Fitting a nanobody to a DUF6894 protein from Devosia

How does a binder grip a surface where acidic side chains lie among hydrophobic ones? Hydrophobic groups gain from being covered, while carboxylates pay a price for leaving water. Our target, a DUF6894 domain-containing protein from Devosia, presents this mixture across helix, strands and a loop. Every structure and binding effect here is predicted by computer, and none is measured at the bench.

The target sequence, which may be one domain of the protein: MRRFYFDIALNNEIKEDTEGVDLLDDGAARREAVLTIASIAAEAIPQDGPLNIAISVLDEREVQVFRARVTFDFDDSKKTRQAARLQRHKVE

The starting nanobody: EVQLVESGGGVVQPGGSLRLSCVASRIEDYYPHRAWYRQTPGNQRDWLATIPSSGYINYADSVKGRFTVSRDNAKNTVYLQMNSLRPEDTALYYCRDRILEYWGQGTLVTVSS

Here is the predicted structure of the unmutated complex.
């Protein structure tokens, strides 16, 4: 069991975790972080505009052991399939 | 506005048991960092337990062996089973989402003869 801290950045707002949670190991902390960021994204995605979420997992020494980021943006402009193909190729 | 609702509080004799519920109405199927706290008048809220998604529930030493946390994700509900209750367990009990910083309104537990 080791204590891990989960700092969250949602767009421009940062929330530091000062309490932490005891988890088995770094693998457990990584799984926890992935589930957490996925859940935040699912809650937030219905909003208009871009979404940028980051989670940093720190150990007791304040060393980052894992970081994940989710970005979401959408385009609701109407396009033919042909126009959409060109867009994907260009963005690559 | 409040998105967490605690229930199940009441009056119970010393040595008795209660089960509290915390229902989330607007947070979908995620609860990796749900936590229970309690507060007596004039004091800070005391941490009791944290339930991570990976199965090891963290308990404060003051309640280990007497309190048990569980969850039912299909109902968006986290439970606090309180056994062997003592008069010093009398408090307002709160549920918290540590990630989104939501608190419930609390449910009162009174342990007295």
């Amino acid at each position: 069991m080791r204590r891990f801290y989960f700092d969250i950045a949602l767009n421009n707002e940062i929330k530091e975790d000062t309490e932490g949670v005891d988890l088995l190991d770094d693998g457990a902390a990584r799984r926890e972080a992935v589930l957490t960021i996925a859940s935040i994204a699912a809650e937030a995605i219905p909003q208009d505009g871009p979404l940028n979420i980051a989670i940093s997992v720190l150990d007791e020494r304040e060393v980052q052991v894992f970081r994940a980021r989710v970005t979401f943006d959408f385009d609701d402009s109407k396009k033919t399939r042909q126009a959409a193909r060109l867009q994907r190729h260009k963005v690559e | 506005e409040v998105q967490l609702v605690e229930s199940g509080g009441g009056v119970v004799q010393p040595g008795g048991s209660l089960r509290l519920s915390c229902v989330a109405s607007r947070i979908e199927d995620y609860y990796p960092h749900r936590a229970w706290y309690r507060q007596t008048p004039g004091n800070q809220r005391d941490w009791l337990a944290t339930i991570p998604s990976s199965g090891y529930i963290n308990y404060a030493d003051s309640v280990k062996g007497r309190f048990t946390v569980s969850r039912d994700n299909a109902k968006n509900t986290v439970y606090l089973q309180m056994n062997s209750l003592r008069p010093e367990d009398t408090a307002l009990y709160y549920c918290r989402d540590r990630i989104l910083e939501y608190w419930g309104q609390g449910t009162l537990v009174t342990v007295s003869s």

Numbering is sequential along each chain, with no antibody scheme. At the start, the nanobody's CDR1 lies against target E32, T36 and S39, its CDR2 meets target V21 through L23 and E32, and its CDR3 reaches target D17 and E19. Each trial makes one or two swaps in the running best nanobody.

We begin in CDR1 with P32D, and predicted affinity hardly moves. The proline rests against target T36, whereas the aspartate finds no lasting partner. That contact seems dispensable, and we keep the starting design.

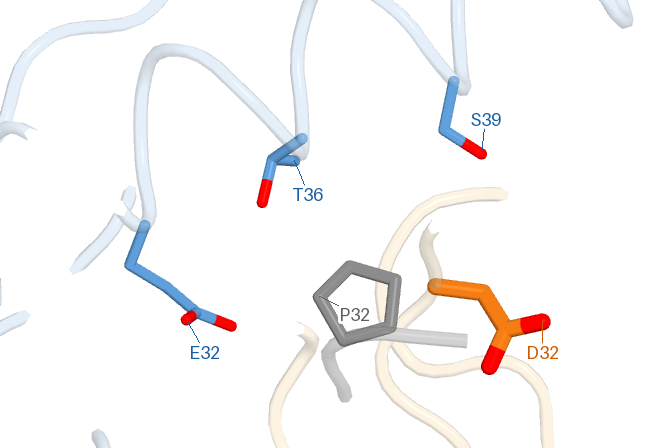
P32D near target E32, T36 and S39, with the old side chain gray, the new one orange and target residues blue. Each close-up shows one of several predicted models, with close polar atoms joined by dashes; only those that persist from model to model count as bonds in the text.

With P52L in CDR2, predicted affinity rises sharply. Leucine keeps the proline's contacts with target V21 and L23 and also reaches target E32, probably filling the space between strand and helix more fully. This becomes the running best.

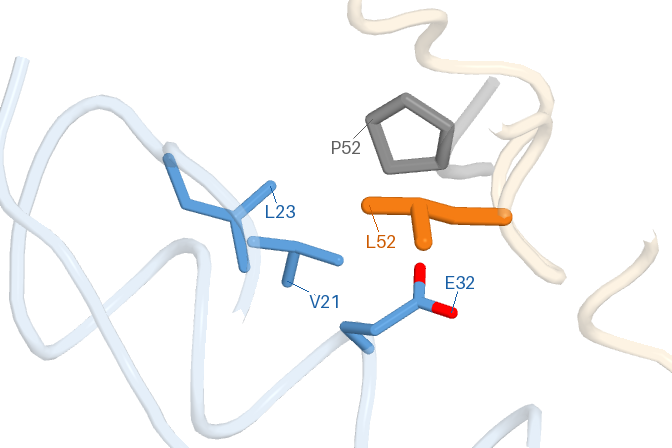
P52L beside target V21, L23 and E32.

Pairing N58S in CDR2 with I99N in CDR3 scores about level with the running best. Serine loses a hydrogen bond to the backbone of target D22, while position 99 trades target I8 and T36 for I40. Losses and gains may cancel, and neither swap is adopted here.

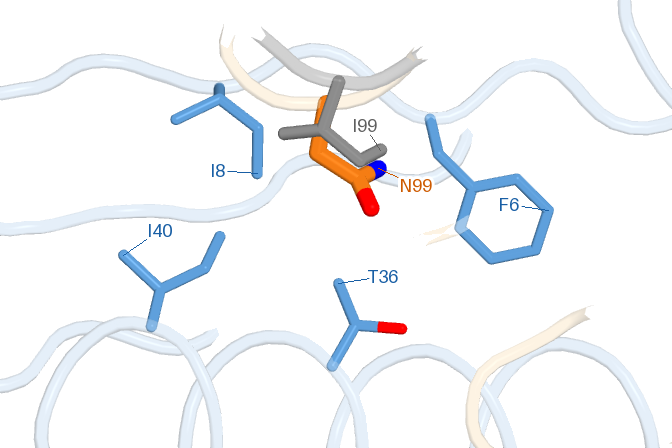
I99N among target F6, I8, T36 and I40.

R98Y, in CDR3, is predicted to bind far more weakly. Tyrosine lies against target F6, I8 and D17 but gives up the arginine's salt bridges to target D17 and E19. Binder Y37 and R96 also lose their bonds to target E19. The added packing apparently cannot repay that polar network.

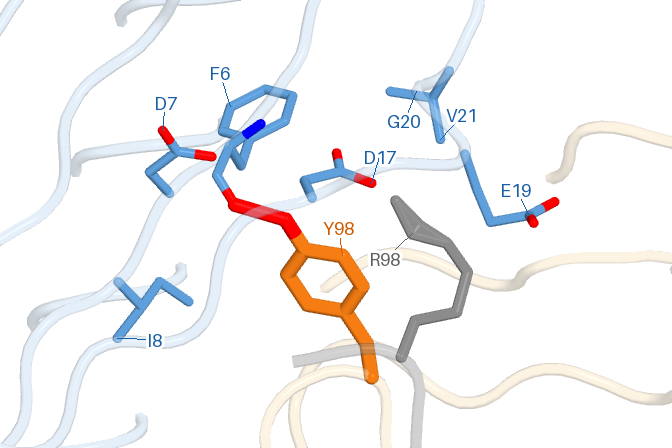
R98Y with target F6, I8, D17 and E19.

Together, L52W and I99V score far below the running best. The computed complex has no reliable arrangement, so we have no new contacts to read. Tryptophan may be too bulky for the leucine's space, but the valine could share the blame.

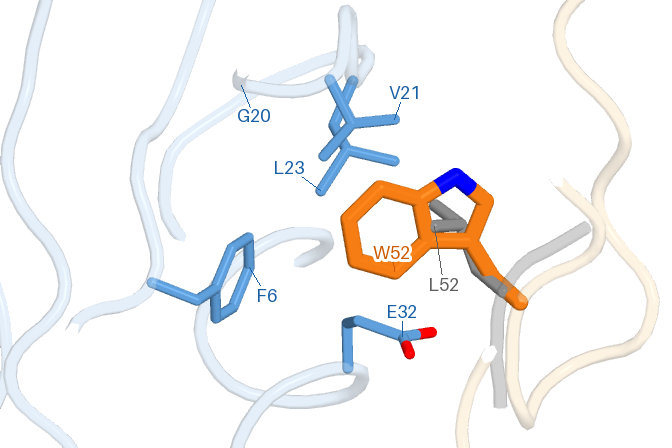
L52W near target F6, V21, L23 and E32.

Next come Y56D in CDR2 and E101D in CDR3, and predicted affinity rises. Position 56 goes from resting on target L23 to grazing it, and position 101 brushes target K15 instead of E16. Binder Y37 gains packing against target E19, but these small shifts do not clearly explain the gain. Both swaps join the running best.

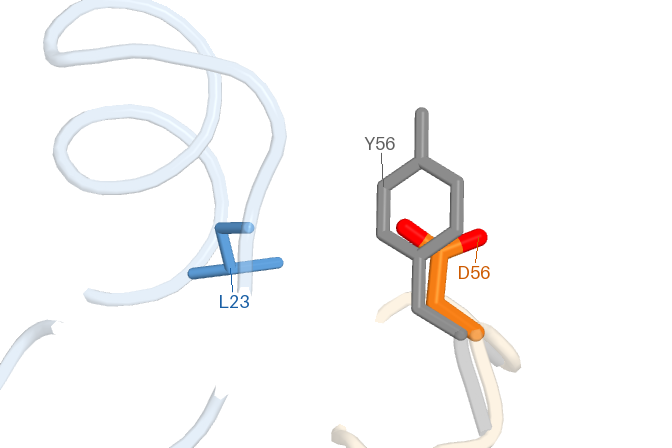
Y56D beside target L23.

When we combine L52S with D56N, predicted affinity falls steeply. Serine hydrogen-bonds to target E32 but gives up the leucine's packing against target V21, L23 and E32, while asparagine settles against target L23. Lost hydrophobic contact at 52 is the likely cost, though the pair does not isolate it.

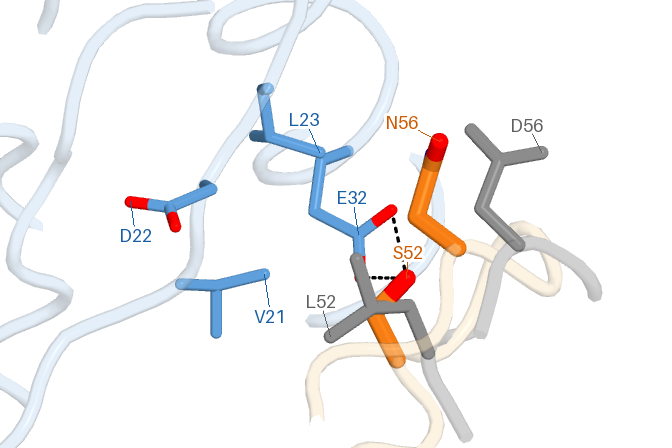
L52S and D56N with target V21, D22, L23 and E32.

R98T is predicted to bind worse. The short, neutral threonine makes no stable contact where arginine bridges target D17 and E19. This acidic loop seems to call for both reach and positive charge.

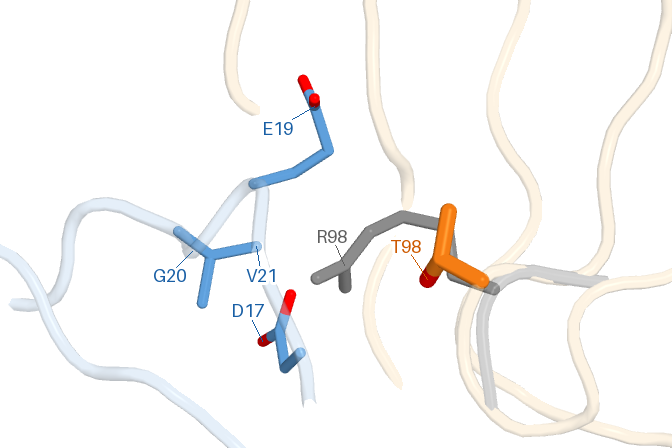
R98T facing target D17 and E19.

N58D scores below the running best. Aspartate keeps the hydrogen bond to the backbone of target D22 and adds a salt bridge to target R3, but it also puts a negative charge beside that same D22. Repulsion may outweigh the new pairing.

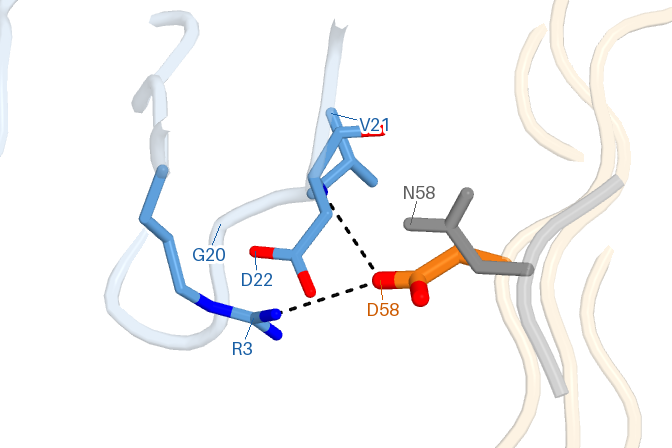
N58D near target R3 and D22.

Reversing a CDR1 charge with E28R leaves predicted affinity about where it is. Either side chain only skims target E43, so the position is probably too peripheral for its charge to matter. The running best stands.

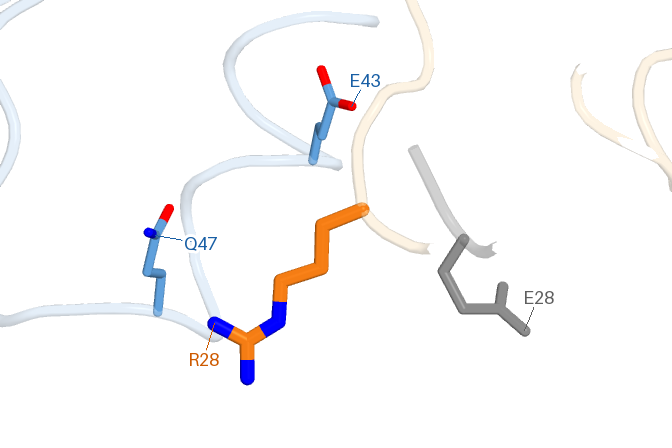
E28R near target E43 and Q47, with the old binder laid onto the new pose.

The CDR3 swap R96W is predicted to bind far worse. Arginine's salt bridge to target E19 gives way to a glancing touch, and binder Y37 and R98 lose their hold on that glutamate too. This suggests that R96 supports a whole cluster of contacts.

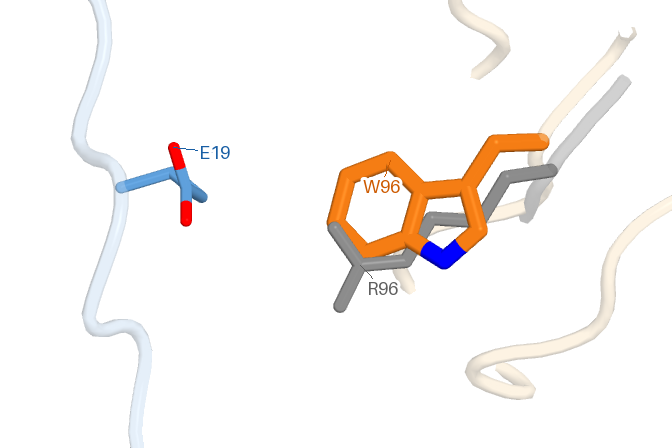
R96W beside target E19.

With S54A in CDR2 alongside R98Y, predicted affinity falls. Alanine keeps the backbone hydrogen bond to target E32 but lacks the hydroxyl for a second. Tyrosine offers target D17 a hydrogen bond and some packing in place of two salt bridges. Either loss could contribute.

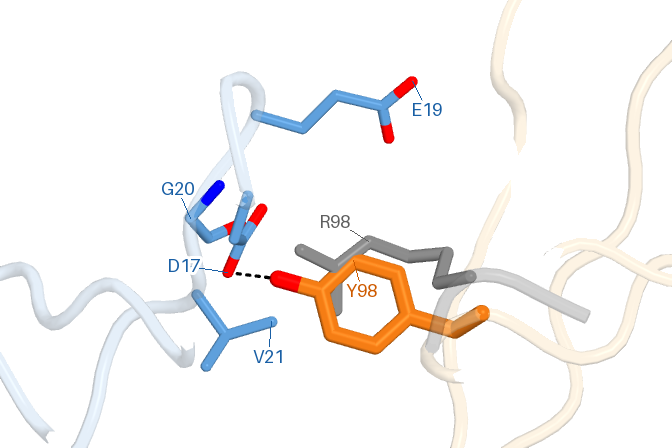
R98Y with target D17, E19 and V21.

L52M with D101E is predicted to bind more weakly. Methionine touches the same three target residues as leucine, and position 101 merely brushes target E16 instead of K15. The contacts do not explain this, although a flexible methionine may cost more to hold still.

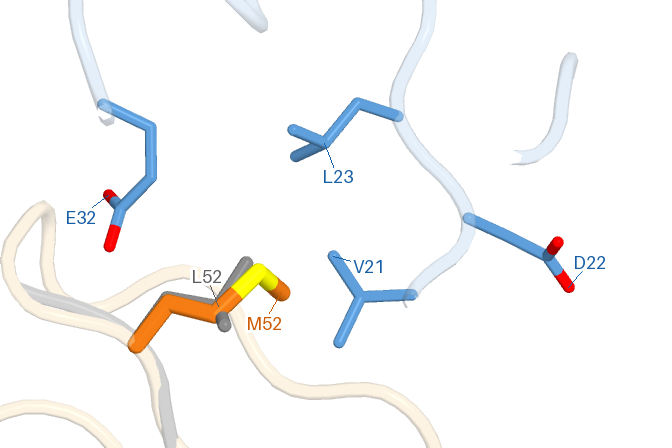
L52M among target V21, L23 and E32.

Two lysines, R26K in CDR1 and T50K in CDR2, score far below the running best. Position 26 loses a faint contact with target E43. Where threonine only grazes target V21, K50 presses against it and bonds to target E19 and the G20 backbone, while binder H33 leaves target F6. The cost of burying a lysine may exceed these gains.

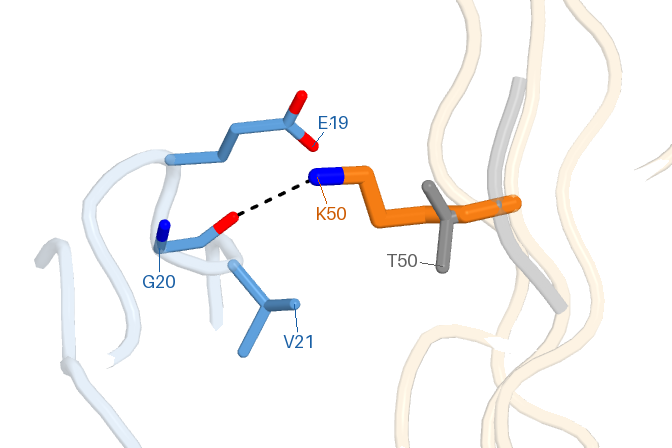
T50K beside target E19, G20 and V21.

Y31W in CDR1, combined with I99N, is predicted to bind more tightly. Position 31, previously without a steady partner, hydrogen-bonds through its backbone to target S39. Position 99 lets go of target I8 and T36 but keeps I40, where binder L100 joins it. Binder R98 trades target E19 for the backbone of target G20. We cannot divide the credit, and both swaps enter the running best.

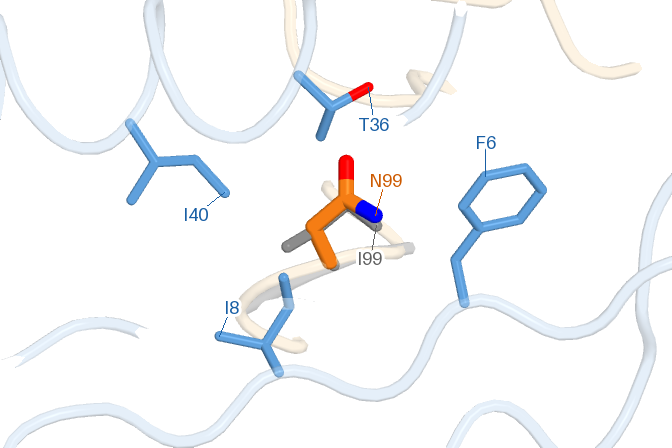
I99N with target F6, I8, T36 and I40.

From there, N99Y makes predicted affinity fall. Tyrosine leaves target I40 for F6, I8, K15 and D17, while binder W31 loses target S39 and binder L100 loses target I40. The new contacts seem to come at the expense of the grip on the helix.

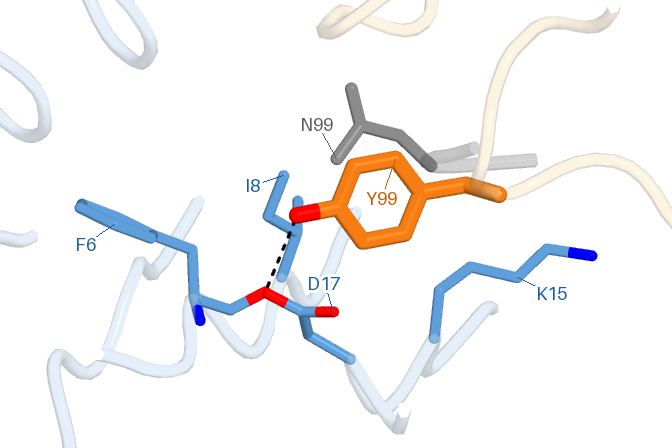
N99Y near target F6, I8, K15 and D17, with the old binder laid onto the new pose.

D29V in CDR1 plus R98T scores below the running best. Valine loses a light touch on target S39, and threonine rests on target E19 without the arginine's bonds to target D17 and G20. The whole nanobody shifts, and its Y30 and W31 lose contact with target S39, which probably adds to the cost.

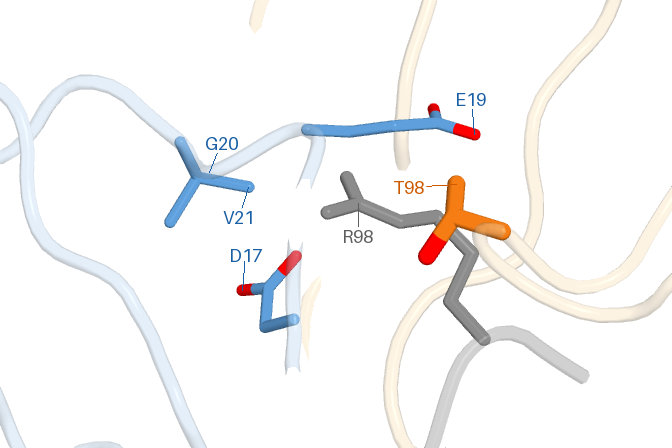
R98T near target D17, E19 and G20.

For S53R with S54F in CDR2, predicted affinity falls a long way. Both backbone hydrogen bonds to target E32 survive, and phenylalanine lies against target R31, E32 and L35, but the serines' side-chain bonds to target E32 and T36 vanish. Covering a carboxylate while removing its partners is probably expensive.

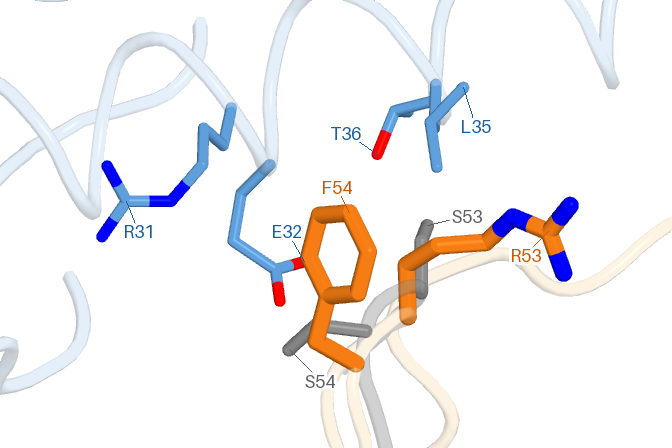
S53R and S54F against target R31, E32, L35 and T36.

The overall best design carries Y31W, P52L, Y56D, I99N and E101D. It is predicted to bind far better than the start, with a confidently modelled interface.

Its sequence: EVQLVESGGGVVQPGGSLRLSCVASRIEDYWPHRAWYRQTPGNQRDWLATILSSGDINYADSVKGRFTVSRDNAKNTVYLQMNSLRPEDTALYYCRDRNLDYWGQGTLVTVSS

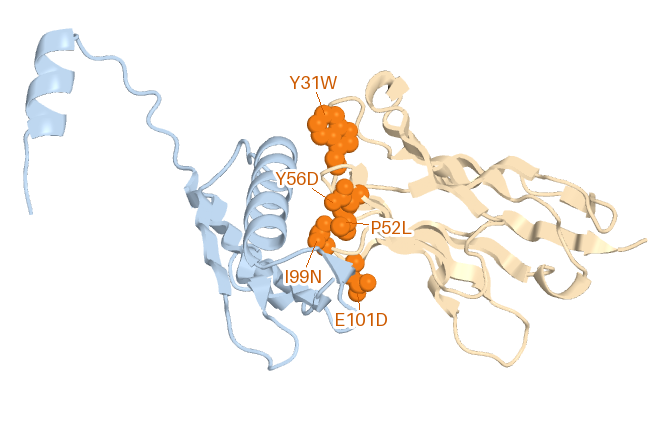
The whole final complex, with the target pale blue, the binder pale orange and side chains that differ from the start as orange spheres.

So what does this target want? The predictions favor a medium-sized hydrophobic side chain at binder position 52, against target V21 and L23, where leucine gives the one gain traceable to a single swap. Around it they favor polar partners for the acids: binder H33, S53 and S54 for target E32, binder Y37 and R96 for target E19, binder R98 for target D17, and a neutral residue such as binder N58 beside target D22. Binder Y30, W31, N99 and L100 cover the helix at target S39 and I40, though the swaps at 31 and 99, like those at 56 and 101, show their benefit only as a pair.

The predictions argue against replacing either CDR3 arginine, placing an acid at 58, or putting tyrosine at 99. Paired swaps also caution against bulk at 53 and 54, lysine at 50, and departures from leucine at 52. On this surface, extra contacts are not expected to help when they strip a target carboxylate of its partners.